Scientist: The target is L-idonate 5-dehydrogenase from Micrococcaceae, possibly just one domain of it: MERRSLNRPVLEKYLREHALASQMCLRYLGAVCHQWRNTDLGPELAKMYEQVRDDHNDLRAIMGRLGFEEISGCRVRIGNKCLSDRFSTIKMGIPPTMAGTQMQLDAVCGLLSSKLAMWNTLLSLVTSEERLNPVELISLAERGQWQIDRVHSLSSQMRPEQFTYTRR

The starting binder is a nanobody, numbered sequentially rather than by an antibody scheme: QVQLQESGGGLVQAGGSLRLSCAASGRTDSLDLMAWFRQTPGKEREFVAAIDLSDDSTLYADSVKGRLTISRGNAKNTVSLQMNVLKPDDTAVYYCAALDLGFNSISVYWGQGTQVTVSS

Computed backbone of the complex, before any changes:
Amino acid sequence: MERRSLNRPVLEKYLREHALASQMCLRYLGAVCHQWRNTDLGPELAKMYEQVRDDHNDLRAIMGRLGFEEISGCRVRIGNKCLSDRFSTIKMGIPPTMAGTQMQLDAVCGLLSSKLAMWNTLLSLVTSEERLNPVELISLAERGQWQIDRVHSLSSQMRPEQFTYTRR
Amino acid sequence: QVQLQESGGGLVQAGGSLRLSCAASGRTDSLDLMAWFRQTPGKEREFVAAIDLSDDSTLYADSVKGRLTISRGNAKNTVSLQMNVLKPDDTAVYYCAALDLGFNSISVYWGQGTQVTVSS
């Protein structure tokens, strides 16, 4: 009958770690988008990137409503480094070819799966924290499932271009 | 894999009461939450109430607090929505939902809905 109390410091750390993971997901997906921008899949990859970016912004908004955003003394929330889509390729030693794309897609798939686990965690807490909106969270979770399914489908379409060739 | 059946809707005068029921069947062992939503014509579906199946804790929309109560039903895998002091604004189709929150997946199951009409 009595509502359980949230451990707010634990939830805050959990969400901040996921916000960092979400930024990493955008970097990998951004690199894939750049590499494939002039292909038939380019527009779809760009739409996926926009949706994932919107989810990142939604996470930050949720964190703000929970009181986890800082105003002063806080570093810029989008990052404190000079970042580029090419950074992940150099940093990870992945070649700047379409063959390196699969490692980035695999990373994106893992990070999207982690994000869905985060949405489900928040959904499991809606009866303990009224600032969590179940309509919003269901939408985010369903969208996250669609993103995972779509990356699997895109990966299947992109593997032949990376690992095989057509006799011409 | 989970089917939901709502019952208990109908016509009631303002100030009256109704009790809605939702029975889940199929593979129900993994369900985490059950909830009620409602929809009026021309508007988007809105949240009404939810219950956590692990500990029976509840959440209510502000518009229904103090008037509507979600609870476990007597039958296995059943939840109820007790609706008191009904207003014409409560007129809607009421949908039951069940959520299966996996590690890396989500399933949301919806009932077909039951009409509630509150006359002024």

How does it sit?

Colleague: All structures and binding effects here are predictions from modelled interfaces, not measurements. It lies against a mostly helical surface. In CDR3, L99 and L101 meet target L123, the backbone at G102 and S105 hydrogen-bonds to target N120, and I106 rests on target A141 and E142. CDR2 gathers around target T127, with its D55 pairing with target R4. From the framework, F37 and F47 touch target V135 and P134, and K65 forms a salt bridge with target E130.

Scientist: What happens with D52Y in CDR2, plus L99K and F103S in CDR3?

Colleague: Predicted affinity falls steeply, and no reliable pose emerges. D52 and F103 only graze the target, whereas L99 lies against target L123 and I138. Lysine would bring charge to that hydrophobic patch, though any of the three could be responsible.

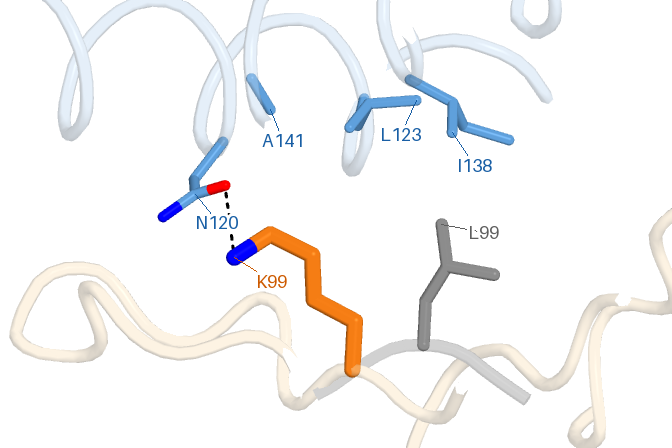
L99K near target L123 and I138, with the old side chain gray, the new one orange and target residues blue. These views use one predicted model apiece and draw its polar contacts as dashes; the description keeps to bonds found in a majority of the models.

Scientist: And N104S with I106F, both in CDR3?

Colleague: The pair is expected to help and becomes the best design so far. S104 settles against target S113, which asparagine only brushes. F106 keeps isoleucine's contacts, including a backbone hydrogen bond to target Q145, and adds target L116, L123 and I138. The larger ring seems to fill a hydrophobic hollow.

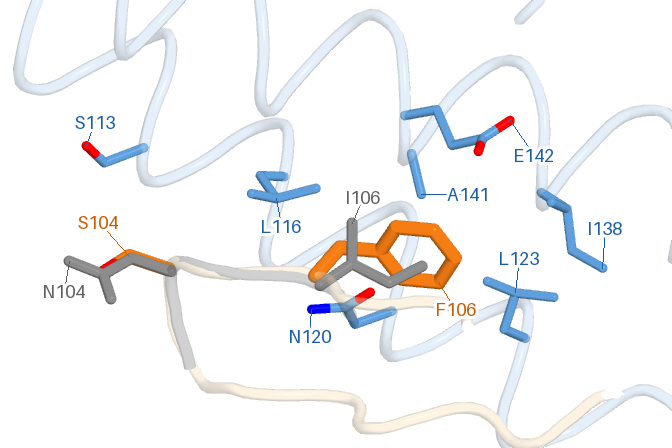
I106F and N104S with target S113, L116, L123 and I138.

Scientist: What about F103A in the same loop?

Colleague: Predicted affinity rises, so the alanine is carried forward. Either side chain just skims target A117, so the contacts don't explain the gain.

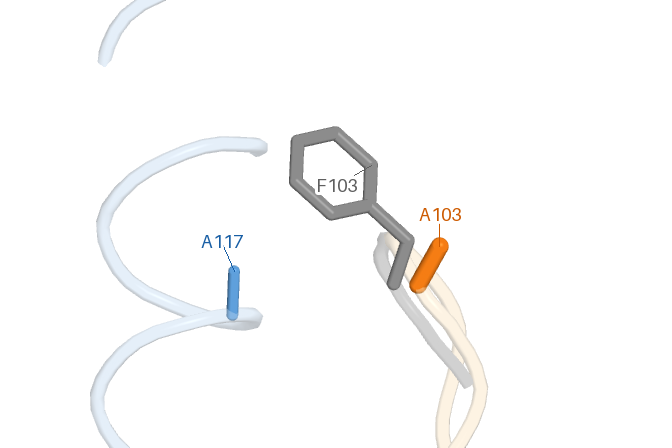
F103A beside target A117.

Scientist: Suppose F106I restores the isoleucine?

Colleague: That is predicted to be very harmful. Isoleucine retains target A141 and the backbone bond to Q145 but loses L116, L123, I138 and E142. Since this mutation stands alone, it supports the ring's own contribution.

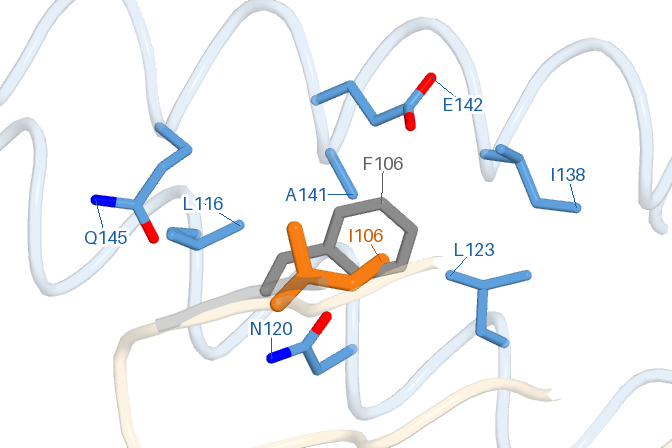
F106I among target L116, L123, I138 and A141.

Scientist: How do D52E, F106D and V108L fare together?

Colleague: They are expected to hurt badly, leaving the pose uncertain. Aspartate would replace the ring with a negative charge near hydrophobic residues and target E142, which binder V108 also touches. That is a plausible cause, but it isn't isolated.

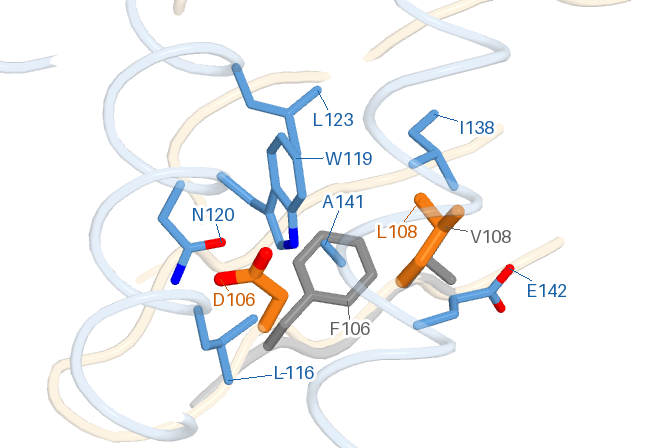
F106D and V108L overlaid on the earlier pose, near target L123, I138 and E142.

Scientist: And G102I with S104D in CDR3?

Colleague: Predicted affinity drops sharply, with no dependable placement. G102 bonds to target N120 through its backbone, and a branched side chain may disturb that turn. Position 104, lightly touching target L116, Q145 and I148, also gains a charge.

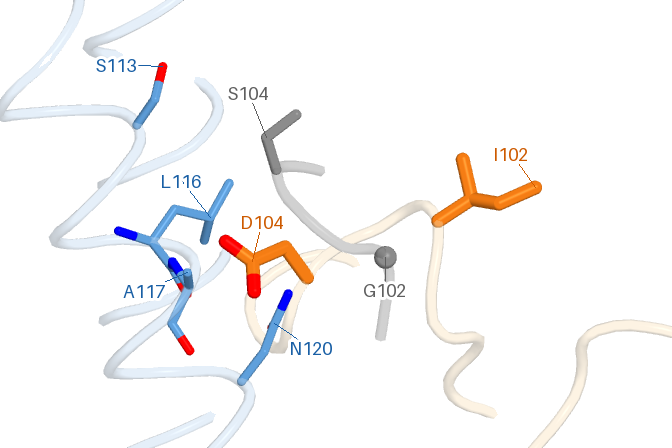
S104D and G102I overlaid on the earlier pose, near target L116 and N120.

Scientist: What about L33E in CDR1, alongside D55G and F106I?

Colleague: The combination is predicted to be very harmful, and its pose is unresolved. It puts a charge near target L123 and V126, removes the partner of target R4, and gives up the ring. That last change is costly even alone, so we learn little about the others.

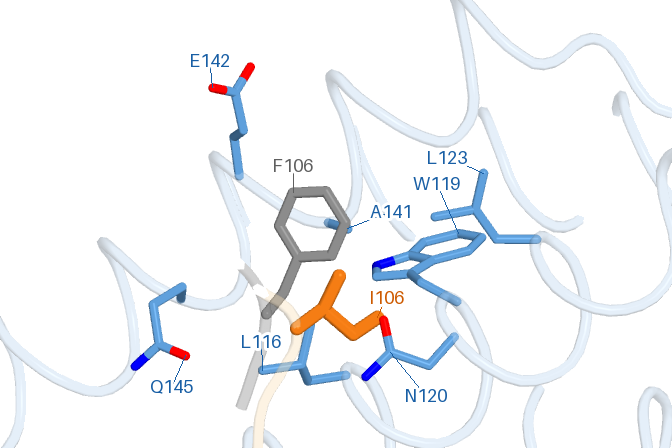
F106I overlaid on the earlier pose, near target L116, L123 and A141.

Scientist: What does L101P do in CDR3?

Colleague: It is expected to hurt greatly. Leucine covers target N120, L123 and S124, while the proline design finds no convincing pose. Proline has less reach and constrains the backbone, perhaps upsetting neighbouring G102 too.

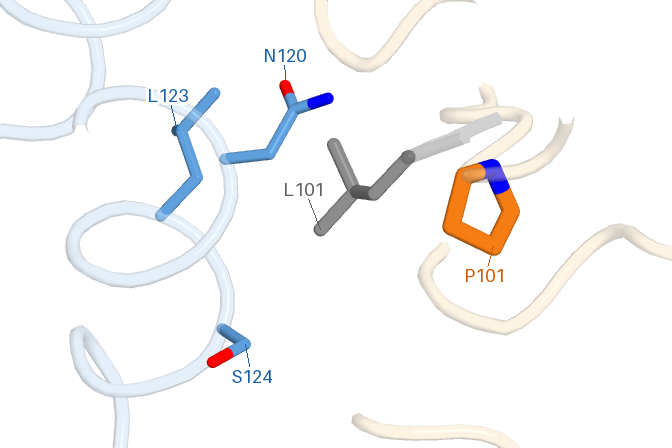
L101P overlaid on the earlier pose, beside target N120, L123 and S124.

Scientist: And L33I, L101I and F106N?

Colleague: Predicted affinity falls a long way, without a trustworthy pose. The isoleucines stay hydrophobic but change shape near target L123, while small, polar asparagine seems a poor substitute for the ring. Their effects can't be separated.

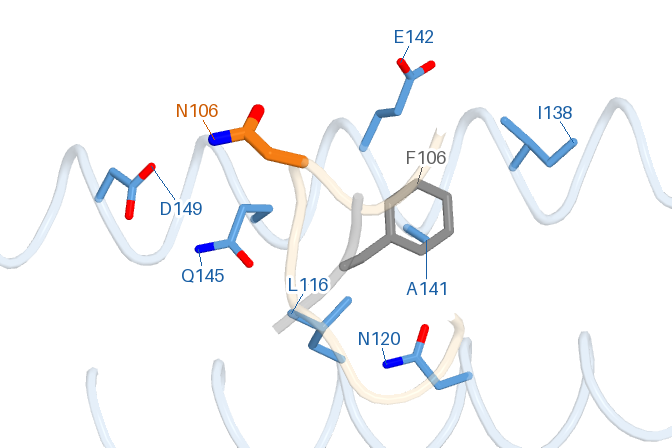
F106N overlaid on the earlier pose, near target L116, I138 and E142.

Scientist: How about two CDR3 glycines, L101G and S105G?

Colleague: They are predicted to be very harmful, and the binder has no clear position. Leucine's packing surface disappears. S105 bonds to target N120 through its backbone, which glycine could also do, but extra flexibility may loosen the loop.

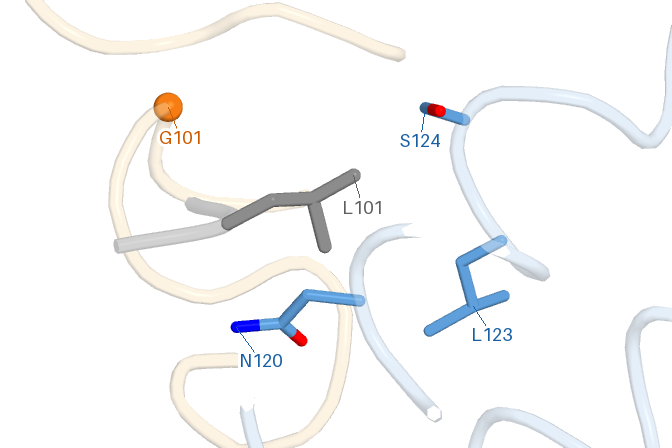
L101G overlaid on the earlier pose, beside target N120, L123 and S124.

Scientist: What comes of L59Y in CDR2?

Colleague: Predicted affinity plunges. Leucine nestles against target V126, T127 and P134. Tyrosine may be too bulky there, though the resulting pose is too uncertain to show a clash.

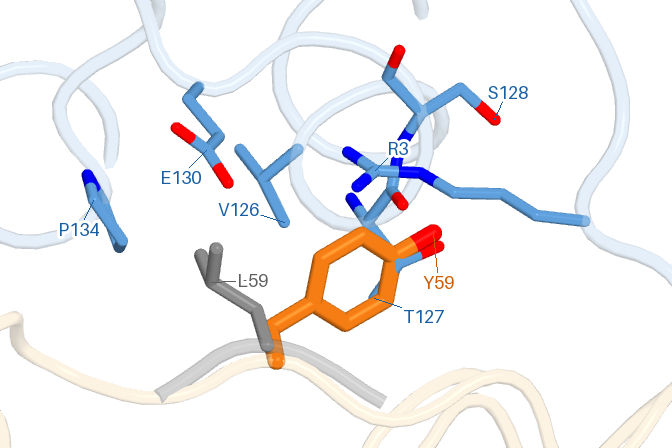
L59Y overlaid on the earlier pose, near target V126, T127 and P134.

Scientist: And S105D by itself?

Colleague: It is expected to hurt severely, and no pose is credible. Losing a side chain needn't break serine's backbone bond to target N120, so the contacts leave this unexplained. Aspartate's charge or size may unsettle the loop.

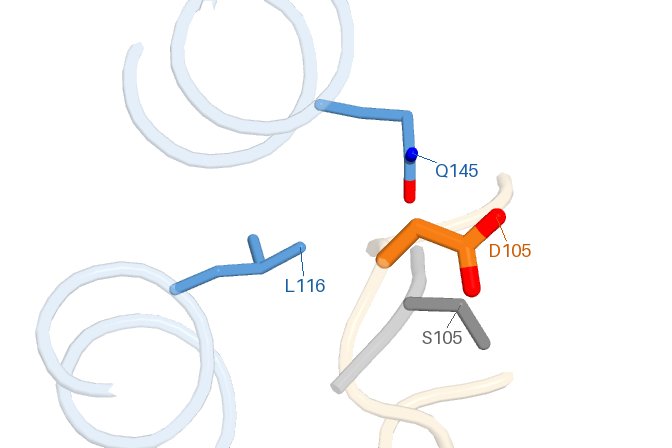
S105D overlaid on the earlier pose, near target L116 and Q145.

Scientist: What about D55L with L99V?

Colleague: Predicted affinity falls. L55 still touches target R4 but cannot form a salt bridge. The shorter V99 loses target I138 and hardly reaches L123. Binder L33 gains packing against target L123, apparently not enough to offset these losses.

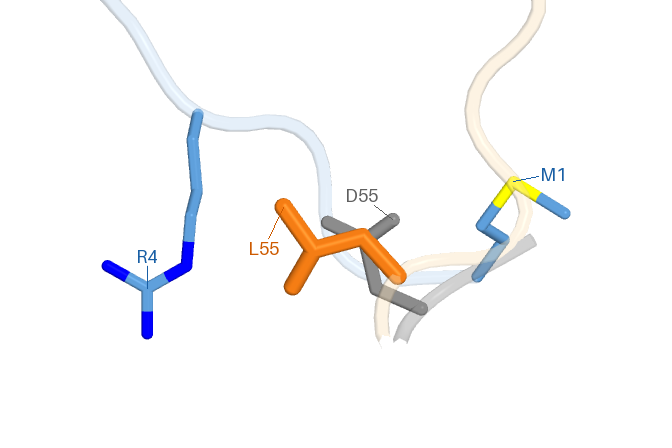
D55L near target M1 and R4.

Scientist: And S54A in CDR2?

Colleague: It is predicted to be harmless, with essentially no change, and the best design so far keeps its serine. Neither residue contacts the target consistently.

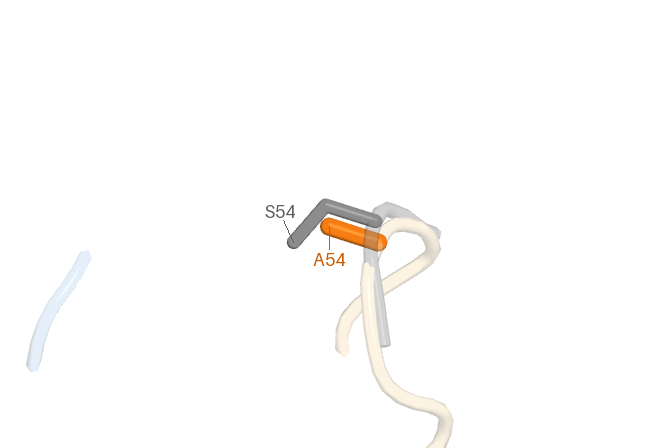
S54A, with no target residue close enough to be drawn.

Scientist: How do M34T in CDR1 and V108I in CDR3 fare?

Colleague: They are predicted to be helpful, and both are kept. Isoleucine's extra carbon reaches target I138 while preserving contact with E142. Position 34 has no lasting target contact either way. Added hydrophobic packing could explain the gain, though an indirect effect of threonine remains possible.

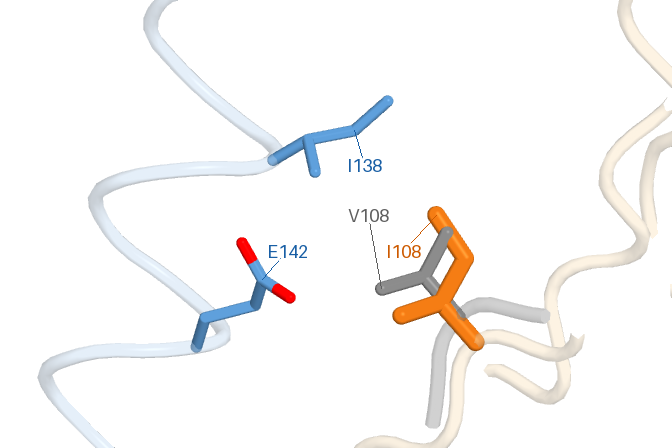
V108I beside target I138 and E142.

Scientist: What about D52N and S57T in CDR2, with D100E in CDR3?

Colleague: Predicted affinity rises, making this the best design so far. Where aspartate only grazes, N52 hydrogen-bonds to the backbone of target S124 and lies against T127. Its amide can donate a hydrogen bond, which a carboxylate cannot. T57 keeps serine's bond to target T127 and adds packing, while position 100 makes no regular contact. The credit belongs to the set.

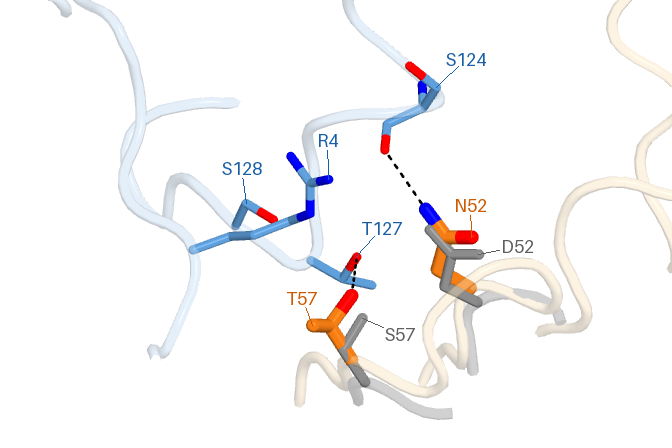
S57T and D52N near target S124 and T127.

Scientist: And S30G in CDR1, with T57S and F106I?

Colleague: These are expected to hurt. Position 30 stays clear of the target, and S57 preserves threonine's contacts here. I106 loses target L116, L123 and E142, so removing the ring is the likeliest cause.

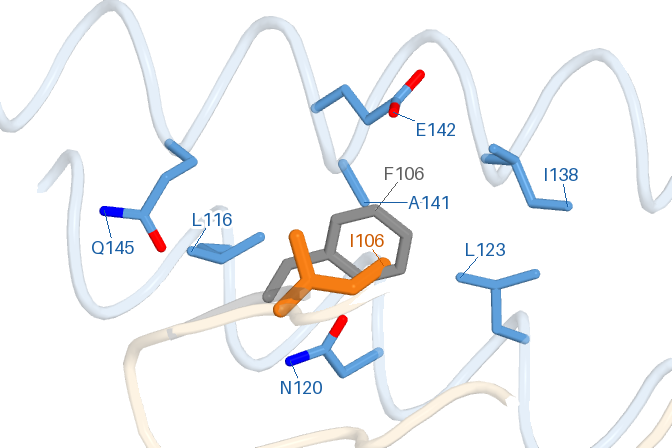
F106I among target L116, L123, A141 and E142.

Scientist: What happens with L33F, T58N and L101A?

Colleague: Predicted affinity falls. F33 spreads from target L123 onto S124, V126 and T127, but A101 retains only target N120, and position 58 remains marginal. Binder N52 loses its hydrogen bond and packing, and T57 its packing, perhaps crowded by the new ring. Fresh contacts from binder S104 and F106 don't appear to compensate.

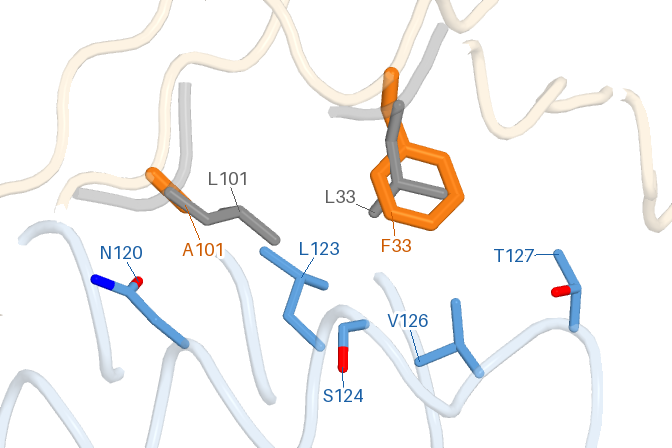
L33F and L101A near target N120, L123, S124 and T127.

Scientist: Which design is best overall?

Colleague: The one combining M34T, D52N, S57T, D100E, F103A, N104S, I106F and V108I. Its predicted affinity is far above the start's, and its interface is modelled with confidence: QVQLQESGGGLVQAGGSLRLSCAASGRTDSLDLTAWFRQTPGKEREFVAAINLSDDTTLYADSVKGRLTISRGNAKNTVSLQMNVLKPDDTAVYYCAALELGASSFSIYWGQGTQVTVSS

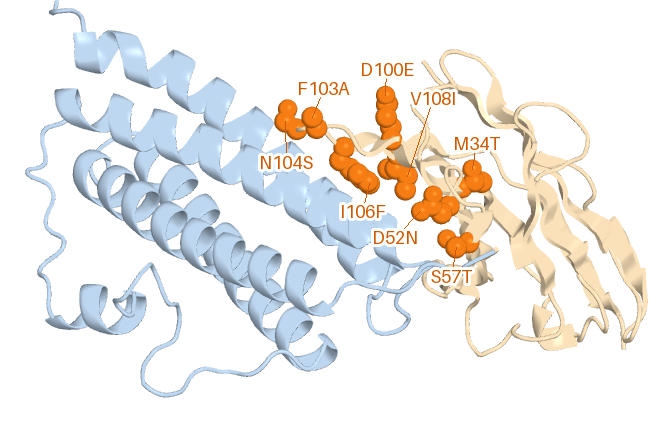
The final complex, target pale blue and binder pale orange, with side chains that differ from the start as orange spheres.

Scientist: So what does this target want from a binder?

Colleague: The predictions favor hydrophobic coverage around target L116, L123 and I138. Phenylalanine at binder position 106 has the clearest support, accompanied by leucines at 33, 99 and 101 and isoleucine at 108. They favor small residues from 102 to 105, with G102 and S105 offering backbone bonds to target N120.

Around target S124 and T127, they favor compact, neutral hydrogen-bonding residues such as N52 and T57, with leucine at 59. Framework F47 covers target P134 and V135, and K65 pairs with target E130, though neither is varied here.

The single mutations argue against isoleucine at 106, proline at 101, tyrosine at 59 and aspartate at 105. Less certainly, because the evidence comes from combinations, the predictions disfavor shortening the CDR3 leucines or placing charge against the hydrophobic patch.